# Nanobody recognition of an Acinetobacter lipocalin-like protein

The target was a lipocalin-like domain-containing protein from Acinetobacter nectaris. Its binding site lay across several strands and adjoining loops, with both polar and hydrophobic side chains. The binder was a 114-residue nanobody.

Target sequence: MKLYRTIILLSCSIPLIACAQTNSILKGQENFIGHWKAPHSEIVVDRNGTFKYSSAYQTENKTANTFEQSSSQSNISAPISQINNQKIQVGTGDFSTTFNVNKPPYQQNGAWHMTINSENYSK

Starting nanobody: QVQLVETGGGLVQPGGSLRLSCTASGFTFSIFVMTWYRQAPGKQRELVAVISSNGGSTNYTDSVRGRFTISRDNTKNMVYLQMNSLKPEDTAVYYCNVLFNTSWGQGTQVTVSS

Modelled complex:
């Protein structure tokens, strides 16, 4: 019979600090946290301070004798360096990317909304 | 959503020049940091050049510094790579991308043959 190490089980099952901790970059901006959807793009603001932006675009190319359909995807995943009611900045220094916040997160009719770079998101 | 199309690759002799172009569509191009990467056969893809969203800052890997120039035209949604004094070791598929984007297009082949 193997000795069951209660310490390992408790450590793996209920990691209090990892489950509850919000990255300090998000302090005061917790309403941004979540998975946000727009018609052709998604934003994830993770509690750990990671920003993800993905978009999907289908392009139809037609010529006299052909029809082509292609899909383009962008899958950005980067640490948040600044987030407030005006911008979400990812990366640091001269090579950071800034997403404009037109409307910060707000509730309307039981759902959350925001507007980033003129696109409307909900969660 | 980002669509990027690389053009301008080809076969050139050592010491020659090429200008690569990257046409962007379907997004607000001017907010993104743009990059050129390259991948030679059997090697990992490597960063070649990077340009800030407004074009005010650039950087290069050491092996191309002084020979390659990255530039952008935000009014035309274009990124360029001017490649001068080409060497056989510059032979690779060149890719344009948005910084931090994990998806890659087809790229454009540059071959520098003796």
């Amino acid at each position: 019979m193997k000795l069951y190490r209660t310490i390992i089980l408790l450590s793996c099952s209920i990691p209090l600090i990892a489950c509850a901790q919000t990255n300090s970059i998000l302090k005061g901006q917790e309403n941004f946290i979540g998975h946000w959807k727009a018609p052709h793009s998604e934003i994830v603001v993770d509690r750990n301070g990671t920003f993800k932006y993905s978009s999907a675009y289908q392009t139809e190319n037609k010529t006299a004798n052909t029809f082509e359909q292609s899909s383009s995807q962008s899958n950005i995943s980067a640490p948040i360096s600044q987030i407030n009611n005006q911008k979400i900045q990812v990366g640091t220094g001269d090579f950071s990317t800034t997403f404009n916040v037109n409307k910060p997160p707000y509730q309307q009719n039981g759902a959350w909304h925001m507007t980033i770079n003129s696109e409307n998101y909900s969660k | 959503q980002v669509q990027l199309v690389e053009t301008g690759g080809g076969l050139v002799q050592p010491g020659g020049s090429l200008r690569l172009s990257c046409t962007a569509s379907g997004f607000t191009f001017s907010i993104f940091v743009m990059t050129w990467y390259r991948q030679a056969p059997g090697k990992q893809r490597e960063l070649v050049a990077v340009i800030s969203s407004n074009g005010g800052s650039t950087n290069y890997t050491d092996s191309v510094r002084g020979r390659f120039t990255i530039s952008r035209d935000n009014t035309k949604n274009m990124v360029y790579l001017q490649m001068n004094s080409l060497k056989p070791e510059d032979t690779a598929v060149y890719y344009c991308n948005v910084l931090f984007n994990t998806s890659w297009g087809q790229g454009t082949q540059v071959t520098v043959s003796s």

Residues are numbered sequentially along each chain, not by an antibody scheme. However believable they seem, all structures and binding effects here were computed, not measured. Each mutant was made from the running best and compared with it.

## 1. Thr28Leu

Thr28Leu, in CDR1, was expected to give a much stronger binder. Threonine had made no steady contact with the target, whereas leucine packed against target Asn117. The longer, nonpolar side chain probably reached surface that threonine had left uncovered. This mutant became the running best.

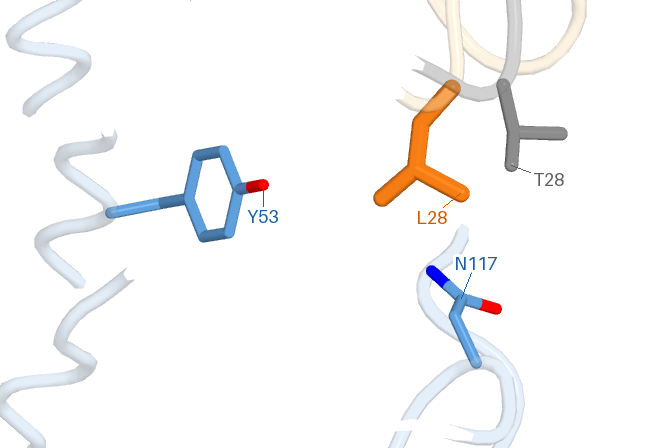
Thr28Leu beside target Tyr53 and Asn117, with the old side chain gray, the new one orange and target residues blue. The close-ups each come from a single predicted structure, whose polar contacts are dashed; the text counts only contacts that most of the models share.

## 2. Phe27Ser

Predicted binding was improved by Phe27Ser in CDR1. The phenylalanine had rested on target His40 and Tyr57, and serine kept neither contact, although binder Ser103 gained a hydrogen bond to target Asn75. Removing the ring may have let the nanobody settle more comfortably. The substitution was carried forward alongside Leu28.

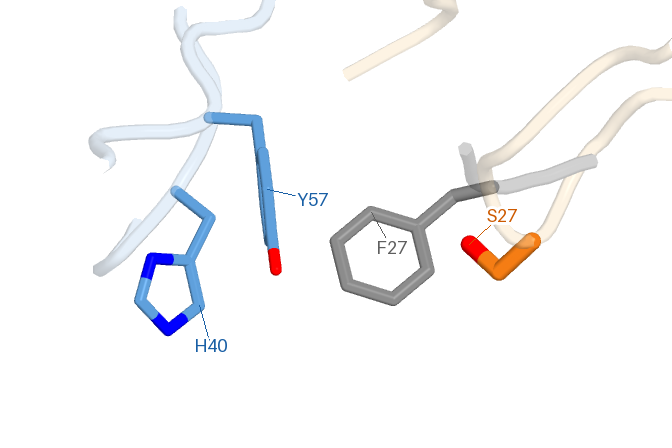
Phe27Ser with target His40 and Tyr57.

## 3. Phe100Met

In CDR3, Phe100Met was predicted to be severely damaging. Phenylalanine had packed on target Ala78, Val90 and Gly91 while its backbone hydrogen-bonded to that of Ser77. Methionine only grazed target residues 75 to 77, and binder Thr102 lost both hydrogen bonds to target Asn75. A flat, rigid ring apparently held the loop against the strand better than a flexible chain could.

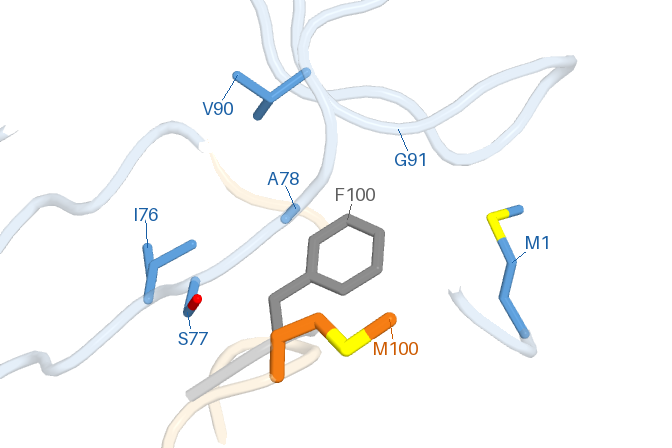
Phe100Met with target Ser77, Ala78, Val90 and Gly91.

## 4. Phe100Tyr

Phe100Tyr left predicted binding essentially unchanged. Tyrosine preserved the backbone bond to target Ser77 and the packing on Ala78 and Gly91, though not on Val90. This supported the inference that the ring was what mattered. With no clear gain from the hydroxyl, the running best kept phenylalanine.

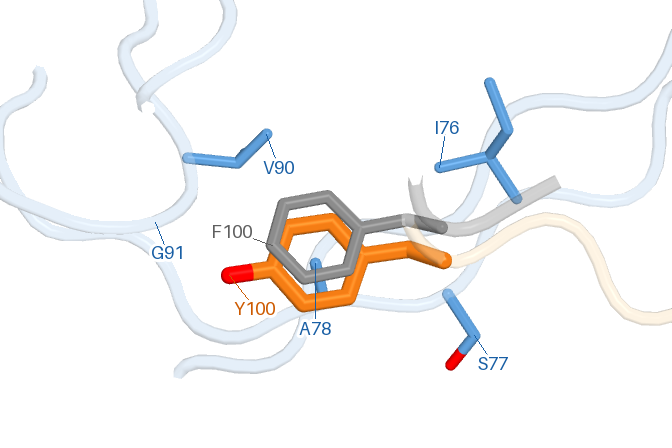
Phe100Tyr with target Ser77, Ala78, Val90 and Gly91.

## 5. Leu99Met

The CDR3 substitution Leu99Met was predicted to be tolerated, with no real change. Both side chains merely brushed target Ile76 and Phe95, consistent with a peripheral role. Binder Gln1 lost its contacts with target Ser55, and binder Ser103 its hydrogen bond to target Asn75, suggesting that these were dispensable. Leucine was retained.

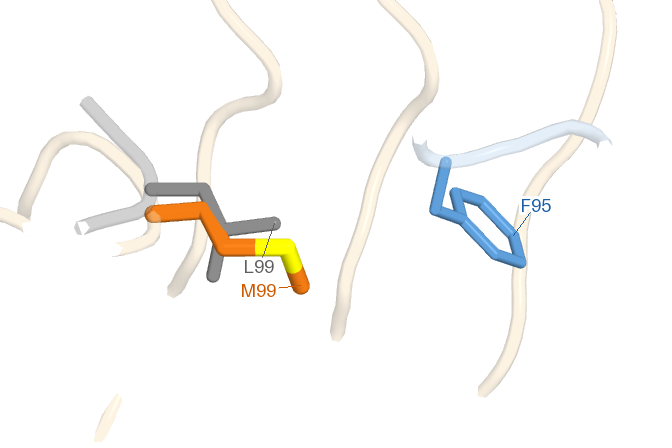
Leu99Met with target Phe95.

## 6. Phe32Trp

With Phe32Trp in CDR1, the predicted effect was strongly negative. Phenylalanine had sat against target Tyr53, Ile76 and Thr97. Tryptophan kept all three and added Phe99, while binder Phe100 lost contact with target Val90. The contacts alone did not explain so large a penalty, but the double ring may have been too bulky for this largely hydrophobic patch.

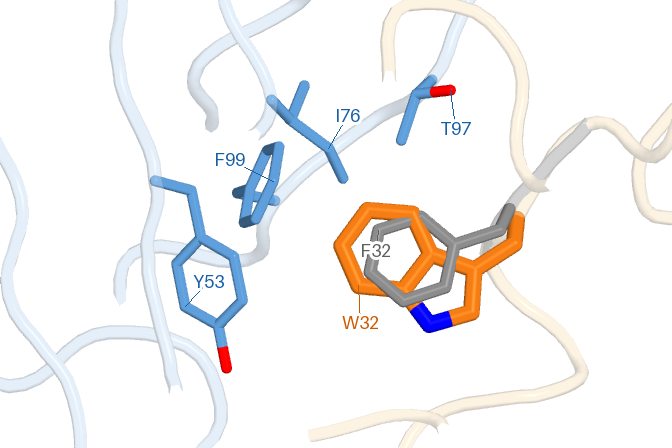
Phe32Trp among target Tyr53, Ile76, Thr97 and Phe99.

## 7. Phe32Leu

Phe32Leu was expected to make a far weaker binder. Leucine lost the packing on target Tyr53 and Ile76 and retained only a glancing contact with Thr97. Hydrophobicity alone seemed insufficient: with both a larger and a smaller residue disfavored, the patch appeared to fit the size and shape of a phenyl ring.

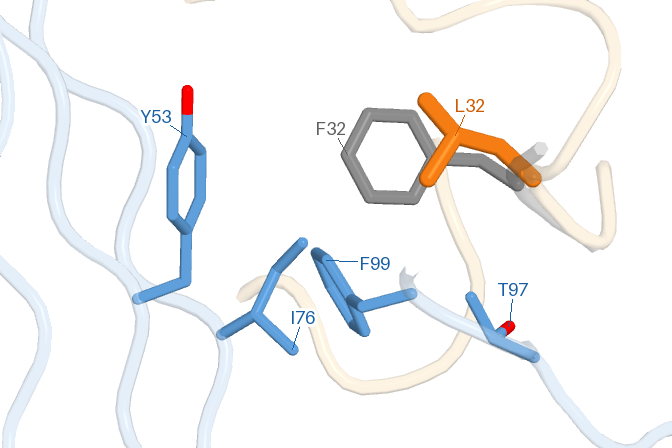
Phe32Leu among target Tyr53, Ile76, Thr97 and Phe99.

## 8. Leu28Tyr

Predicted binding was sharply reduced by Leu28Tyr. In the running best, leucine lay against target Tyr53 as well as Asn117. Tyrosine packed on Asn117 and hydrogen-bonded to its backbone but lost Tyr53, and binder Gln1 stopped packing on target Ser55. The new bond, which had to compete with water, probably could not make up for a poorer nonpolar fit.

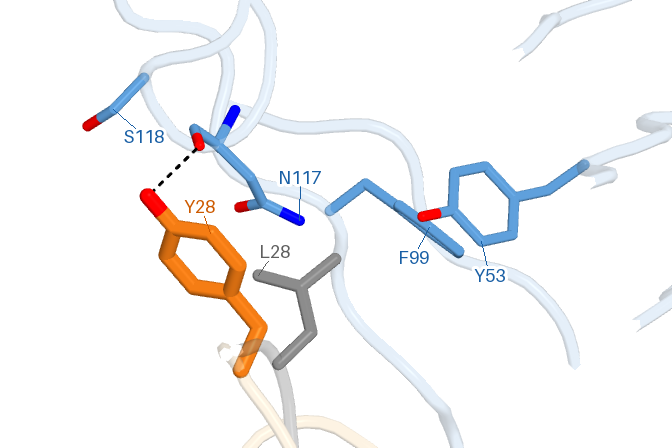
Leu28Tyr with target Tyr53, Phe99 and Asn117.

## 9. Asn101Leu

The Asn101Leu mutant, altered in CDR3, was markedly inferior by the score. Asparagine had hydrogen-bonded to the backbone of target Asn75. Leucine packed on Ser74 and Asn75 but could not form that bond, and the bond from binder Ser103 to Asn75 also disappeared. Covering a polar backbone group without offering it a partner was the likely cost.

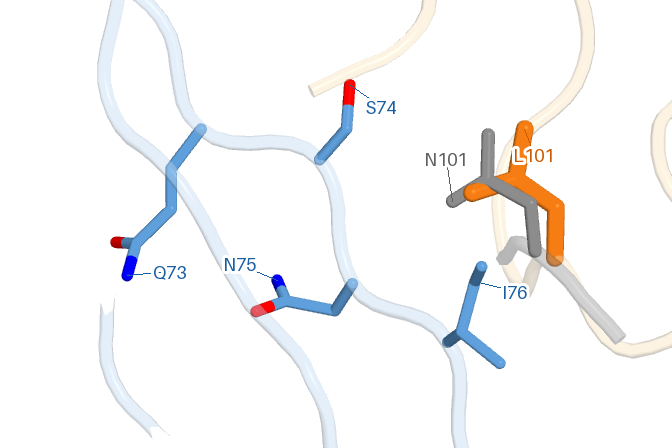
Asn101Leu with target Ser74 and Asn75.

## 10. Ile31Ser

Ile31Ser, in CDR1, was predicted to be highly damaging. Isoleucine had packed on target Thr97 and Phe99. The serine mutant could not be placed reliably on the target, so its contacts were unknown. A small polar side chain presumably could not replace the hydrophobic surface that isoleucine had supplied.

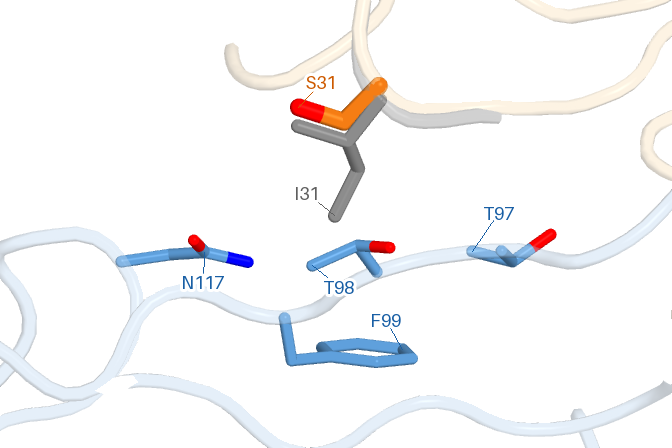
Ile31Ser with target Thr97 and Phe99.

## 11. Ile31Val

The predicted effect of Ile31Val was negative. One carbon shorter than isoleucine, valine lost target Phe99 and made only light contact with Thr97, Thr98 and Asn117. Neighboring binder Phe32 exchanged its packing on target Thr97 for Phe99. Valine's branching and nonpolar character may explain why it fared less badly than serine, but it seemed too short to fill the space.

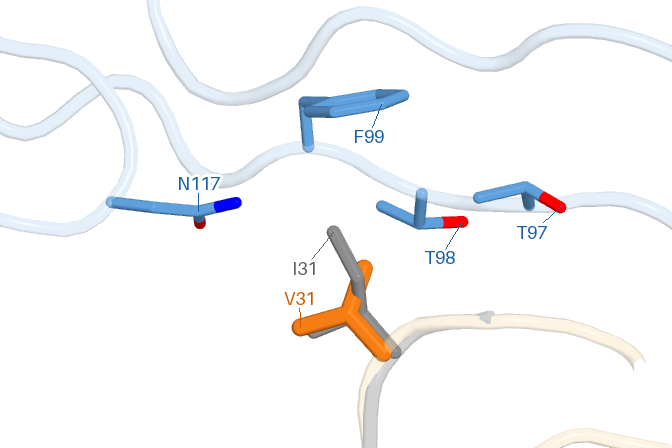
Ile31Val with target Thr97, Thr98, Phe99 and Asn117.

## 12. Leu99Phe

Leu99Phe was expected to yield a weaker binder. Like leucine, the ring only skimmed target Ile76 and Phe95. Binder Gln1 lost packing on target Ser55 and binder Phe100 on target Val90, but tolerated mutants had lost these too, so the cause was unclear. The position may have accepted flexible chains more readily than a ring.

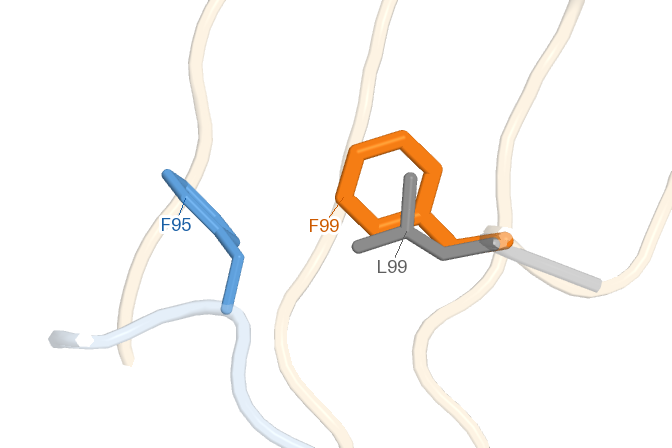
Leu99Phe with target Phe95.

## 13. Leu28Phe

For Leu28Phe, predicted binding was greatly reduced. Phenylalanine kept leucine's packing on target Asn117 but not on Tyr53, and binder Phe100 lost target Val90. Because tyrosine had behaved similarly, the likely problem was the aromatic ring itself, which seemed unable to sit between the two target residues as leucine did.

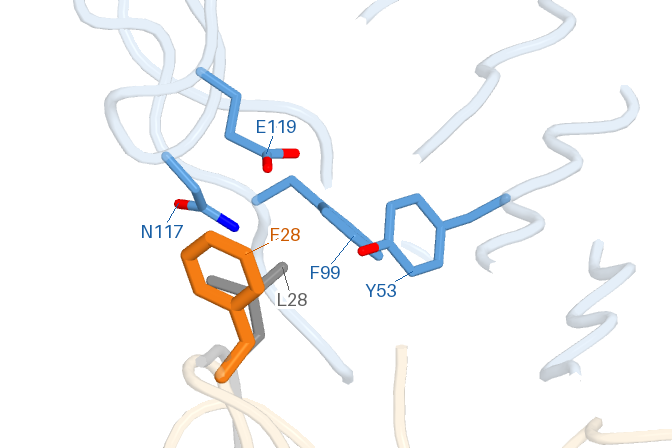
Leu28Phe with target Tyr53, Phe99 and Asn117.

## 14. Ser57Leu

In CDR2, Ser57Leu had a large negative predicted effect. Serine had packed on target Asp94 and Phe95 and hydrogen-bonded to Asp94. Leucine kept the packing without the bond, probably leaving the carboxylate shielded from water and short of a partner. Binder Gln1 also lost its hydrogen bond to target Ser55, and binder Phe100 its contact with target Val90.

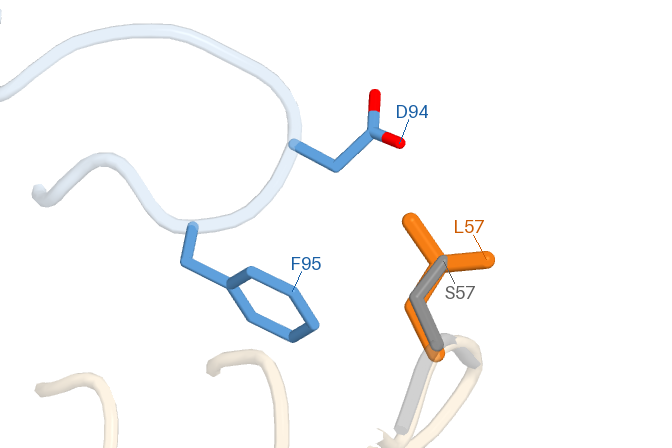
Ser57Leu with target Asp94 and Phe95.

## 15. Val33Trp

The Val33Trp mutant, changed in CDR1, was expected to be a much weaker binder. Valine had fitted against target Phe95 and Ser96, beside the CDR2 residues that also touched Phe95. With tryptophan, no dependable binding arrangement emerged. Crowding by the much larger side chain was a plausible but unconfirmed cause.

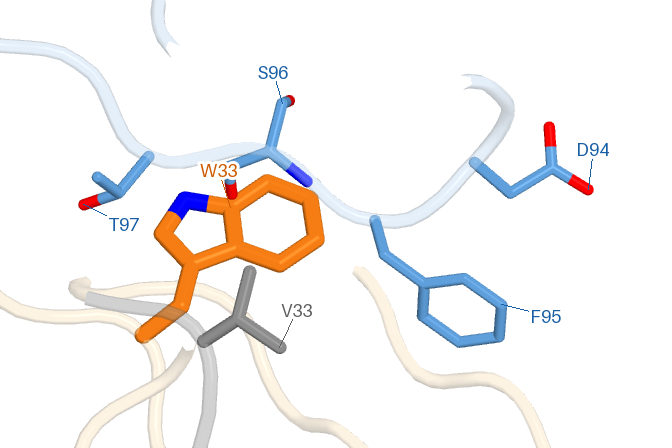
Val33Trp with target Asp94, Phe95, Ser96 and Thr97.

## 16. Thr102Leu

Predicted binding was about unchanged with Thr102Leu in CDR3. The backbone-to-backbone hydrogen bond with target Asn75 survived, while threonine's side-chain bond to that residue was lost, as was the one from binder Ser103. Unlike its neighbor at 101, this position seemed to depend little on a polar side chain. The running best kept threonine.

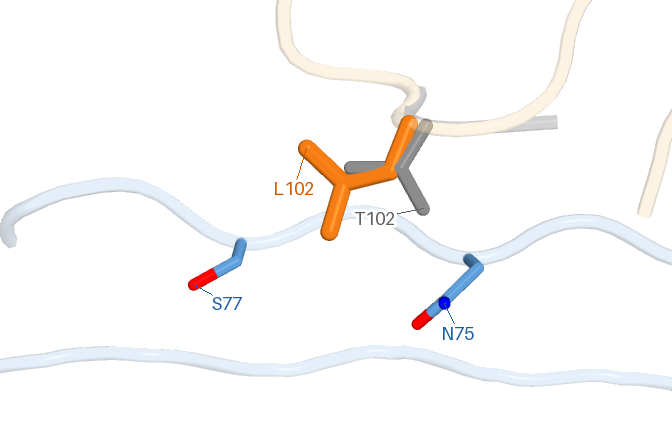
Thr102Leu with target Asn75 and Ser77.

## 17. Ile31Leu

Ile31Leu was far inferior by the score. Despite matching isoleucine in size, leucine gave up firm packing on target Thr97 and Phe99 for faint contacts with Thr97, Thr98 and Asn117. Binder Leu28 also lost its packing on target Asn117. Taken with serine and valine, this suggested that position 31 needed both the length of isoleucine and its branch next to the backbone.

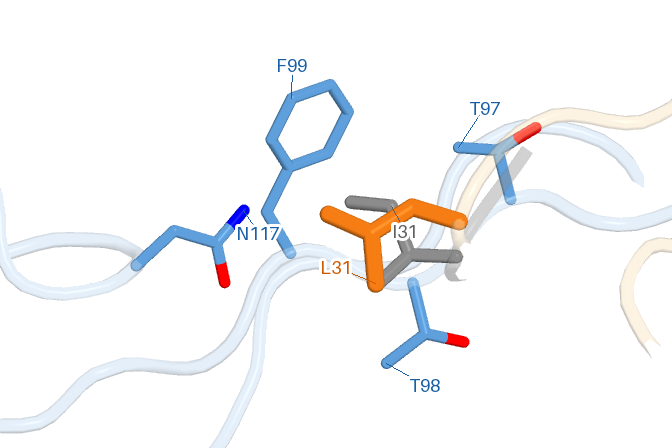
Ile31Leu with target Thr97, Thr98, Phe99 and Asn117.

## 18. Gly26Met

Gly26Met, in CDR1, was predicted to be advantageous. Glycine had no steady target contact, and methionine only brushed target Tyr57, but the nearby framework contacts shifted. Binder Gln1 moved from target Ser55 to Ser71, binder Gln3 packed on target Ser74, and binder Ser25 on target Tyr57. Binder Thr102 lost its side-chain bond to target Asn75.

The benefit was probably indirect, since replacing flexible glycine can reshape the surrounding backbone. This mutant became the running best.

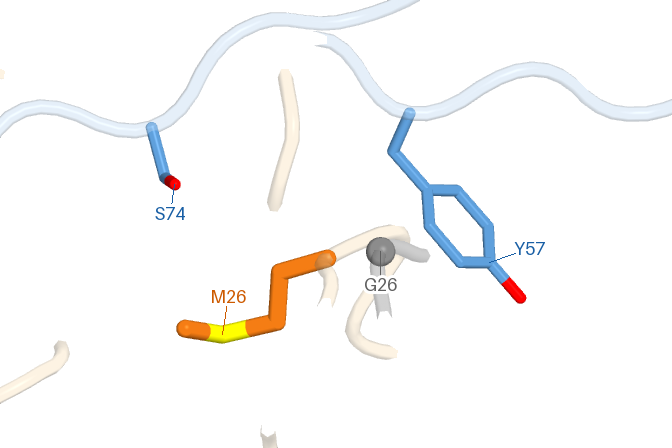
Gly26Met with target Tyr57 and Ser74, the old binder laid onto the new pose.

## 19. Ile51Tyr

The predicted effect of Ile51Tyr in CDR2 was negative. Isoleucine had lightly touched target Phe95, whereas tyrosine made no steady contact, and binder Val33 lost target Ser96. Binder Gln1 and Val2 gained backbone bonds to target Gln73, and Val2 replaced Gln3 against target Ser74, while Gln1 left target Ser71. The ring may have disturbed the nanobody's surface around target Phe95, though the contacts did not settle this. Isoleucine was retained.

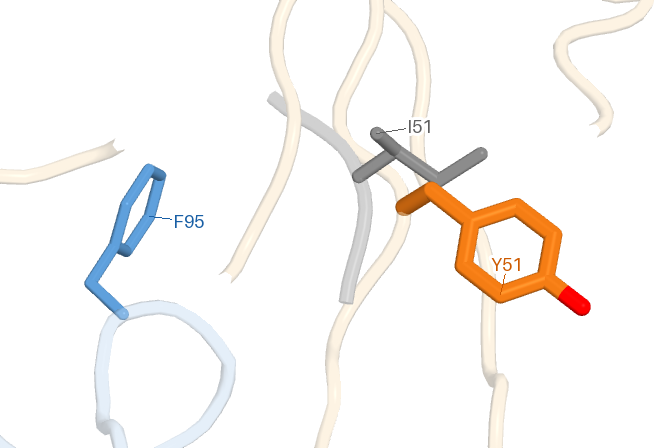
Ile51Tyr with target Phe95.

## What the predictions favor

The best design overall carried Gly26Met + Phe27Ser + Thr28Leu. It was expected to be a far stronger binder than the starting nanobody, and its interface was modelled with confidence.

Final nanobody: QVQLVETGGGLVQPGGSLRLSCTASMSLFSIFVMTWYRQAPGKQRELVAVISSNGGSTNYTDSVRGRFTISRDNTKNMVYLQMNSLKPEDTAVYYCNVLFNTSWGQGTQVTVSS

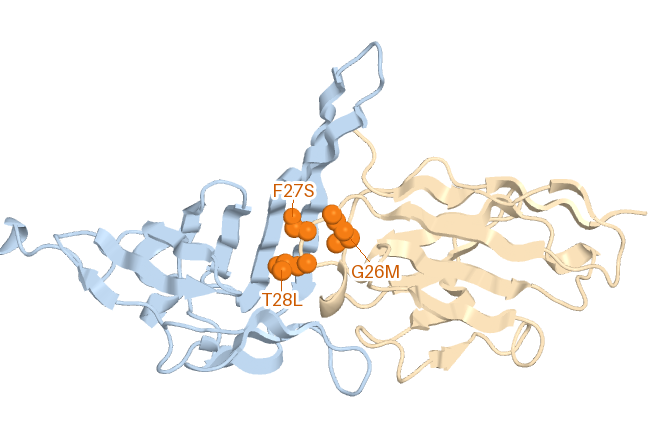
The final complex, with the target pale blue, the binder pale orange and the side chains that differ from the start as orange spheres.

The predictions favored closely fitted hydrophobic side chains in CDR1: leucine at 28 against target Asn117, isoleucine at 31 on Thr97 and Phe99, phenylalanine at 32 among Tyr53, Ile76, Thr97 and Phe99, and compact valine at 33 on Phe95 and Ser96. In CDR3, position 100 needed a phenylalanine or tyrosine ring over target Ala78 and Gly91, with its backbone paired to Ser77.

Polar side chains were preferred at binder 57, where serine bonded to target Asp94, and at 101, although that asparagine's bond to the target Asn75 backbone was not evident in the final model. Methionine at 26 and serine at 27 helped, apparently indirectly, while 99 accepted methionine and 102 accepted leucine.

The predictions argued against aromatic rings at binder 27, 28, 51 and 99, tryptophan at 32 or 33, methionine at 100, and leucine at 32, 57 or 101. At 31, even close relatives of isoleucine were disfavored. Shape and suitable hydrogen-bond partners appeared to matter more than added bulk or extra contacts.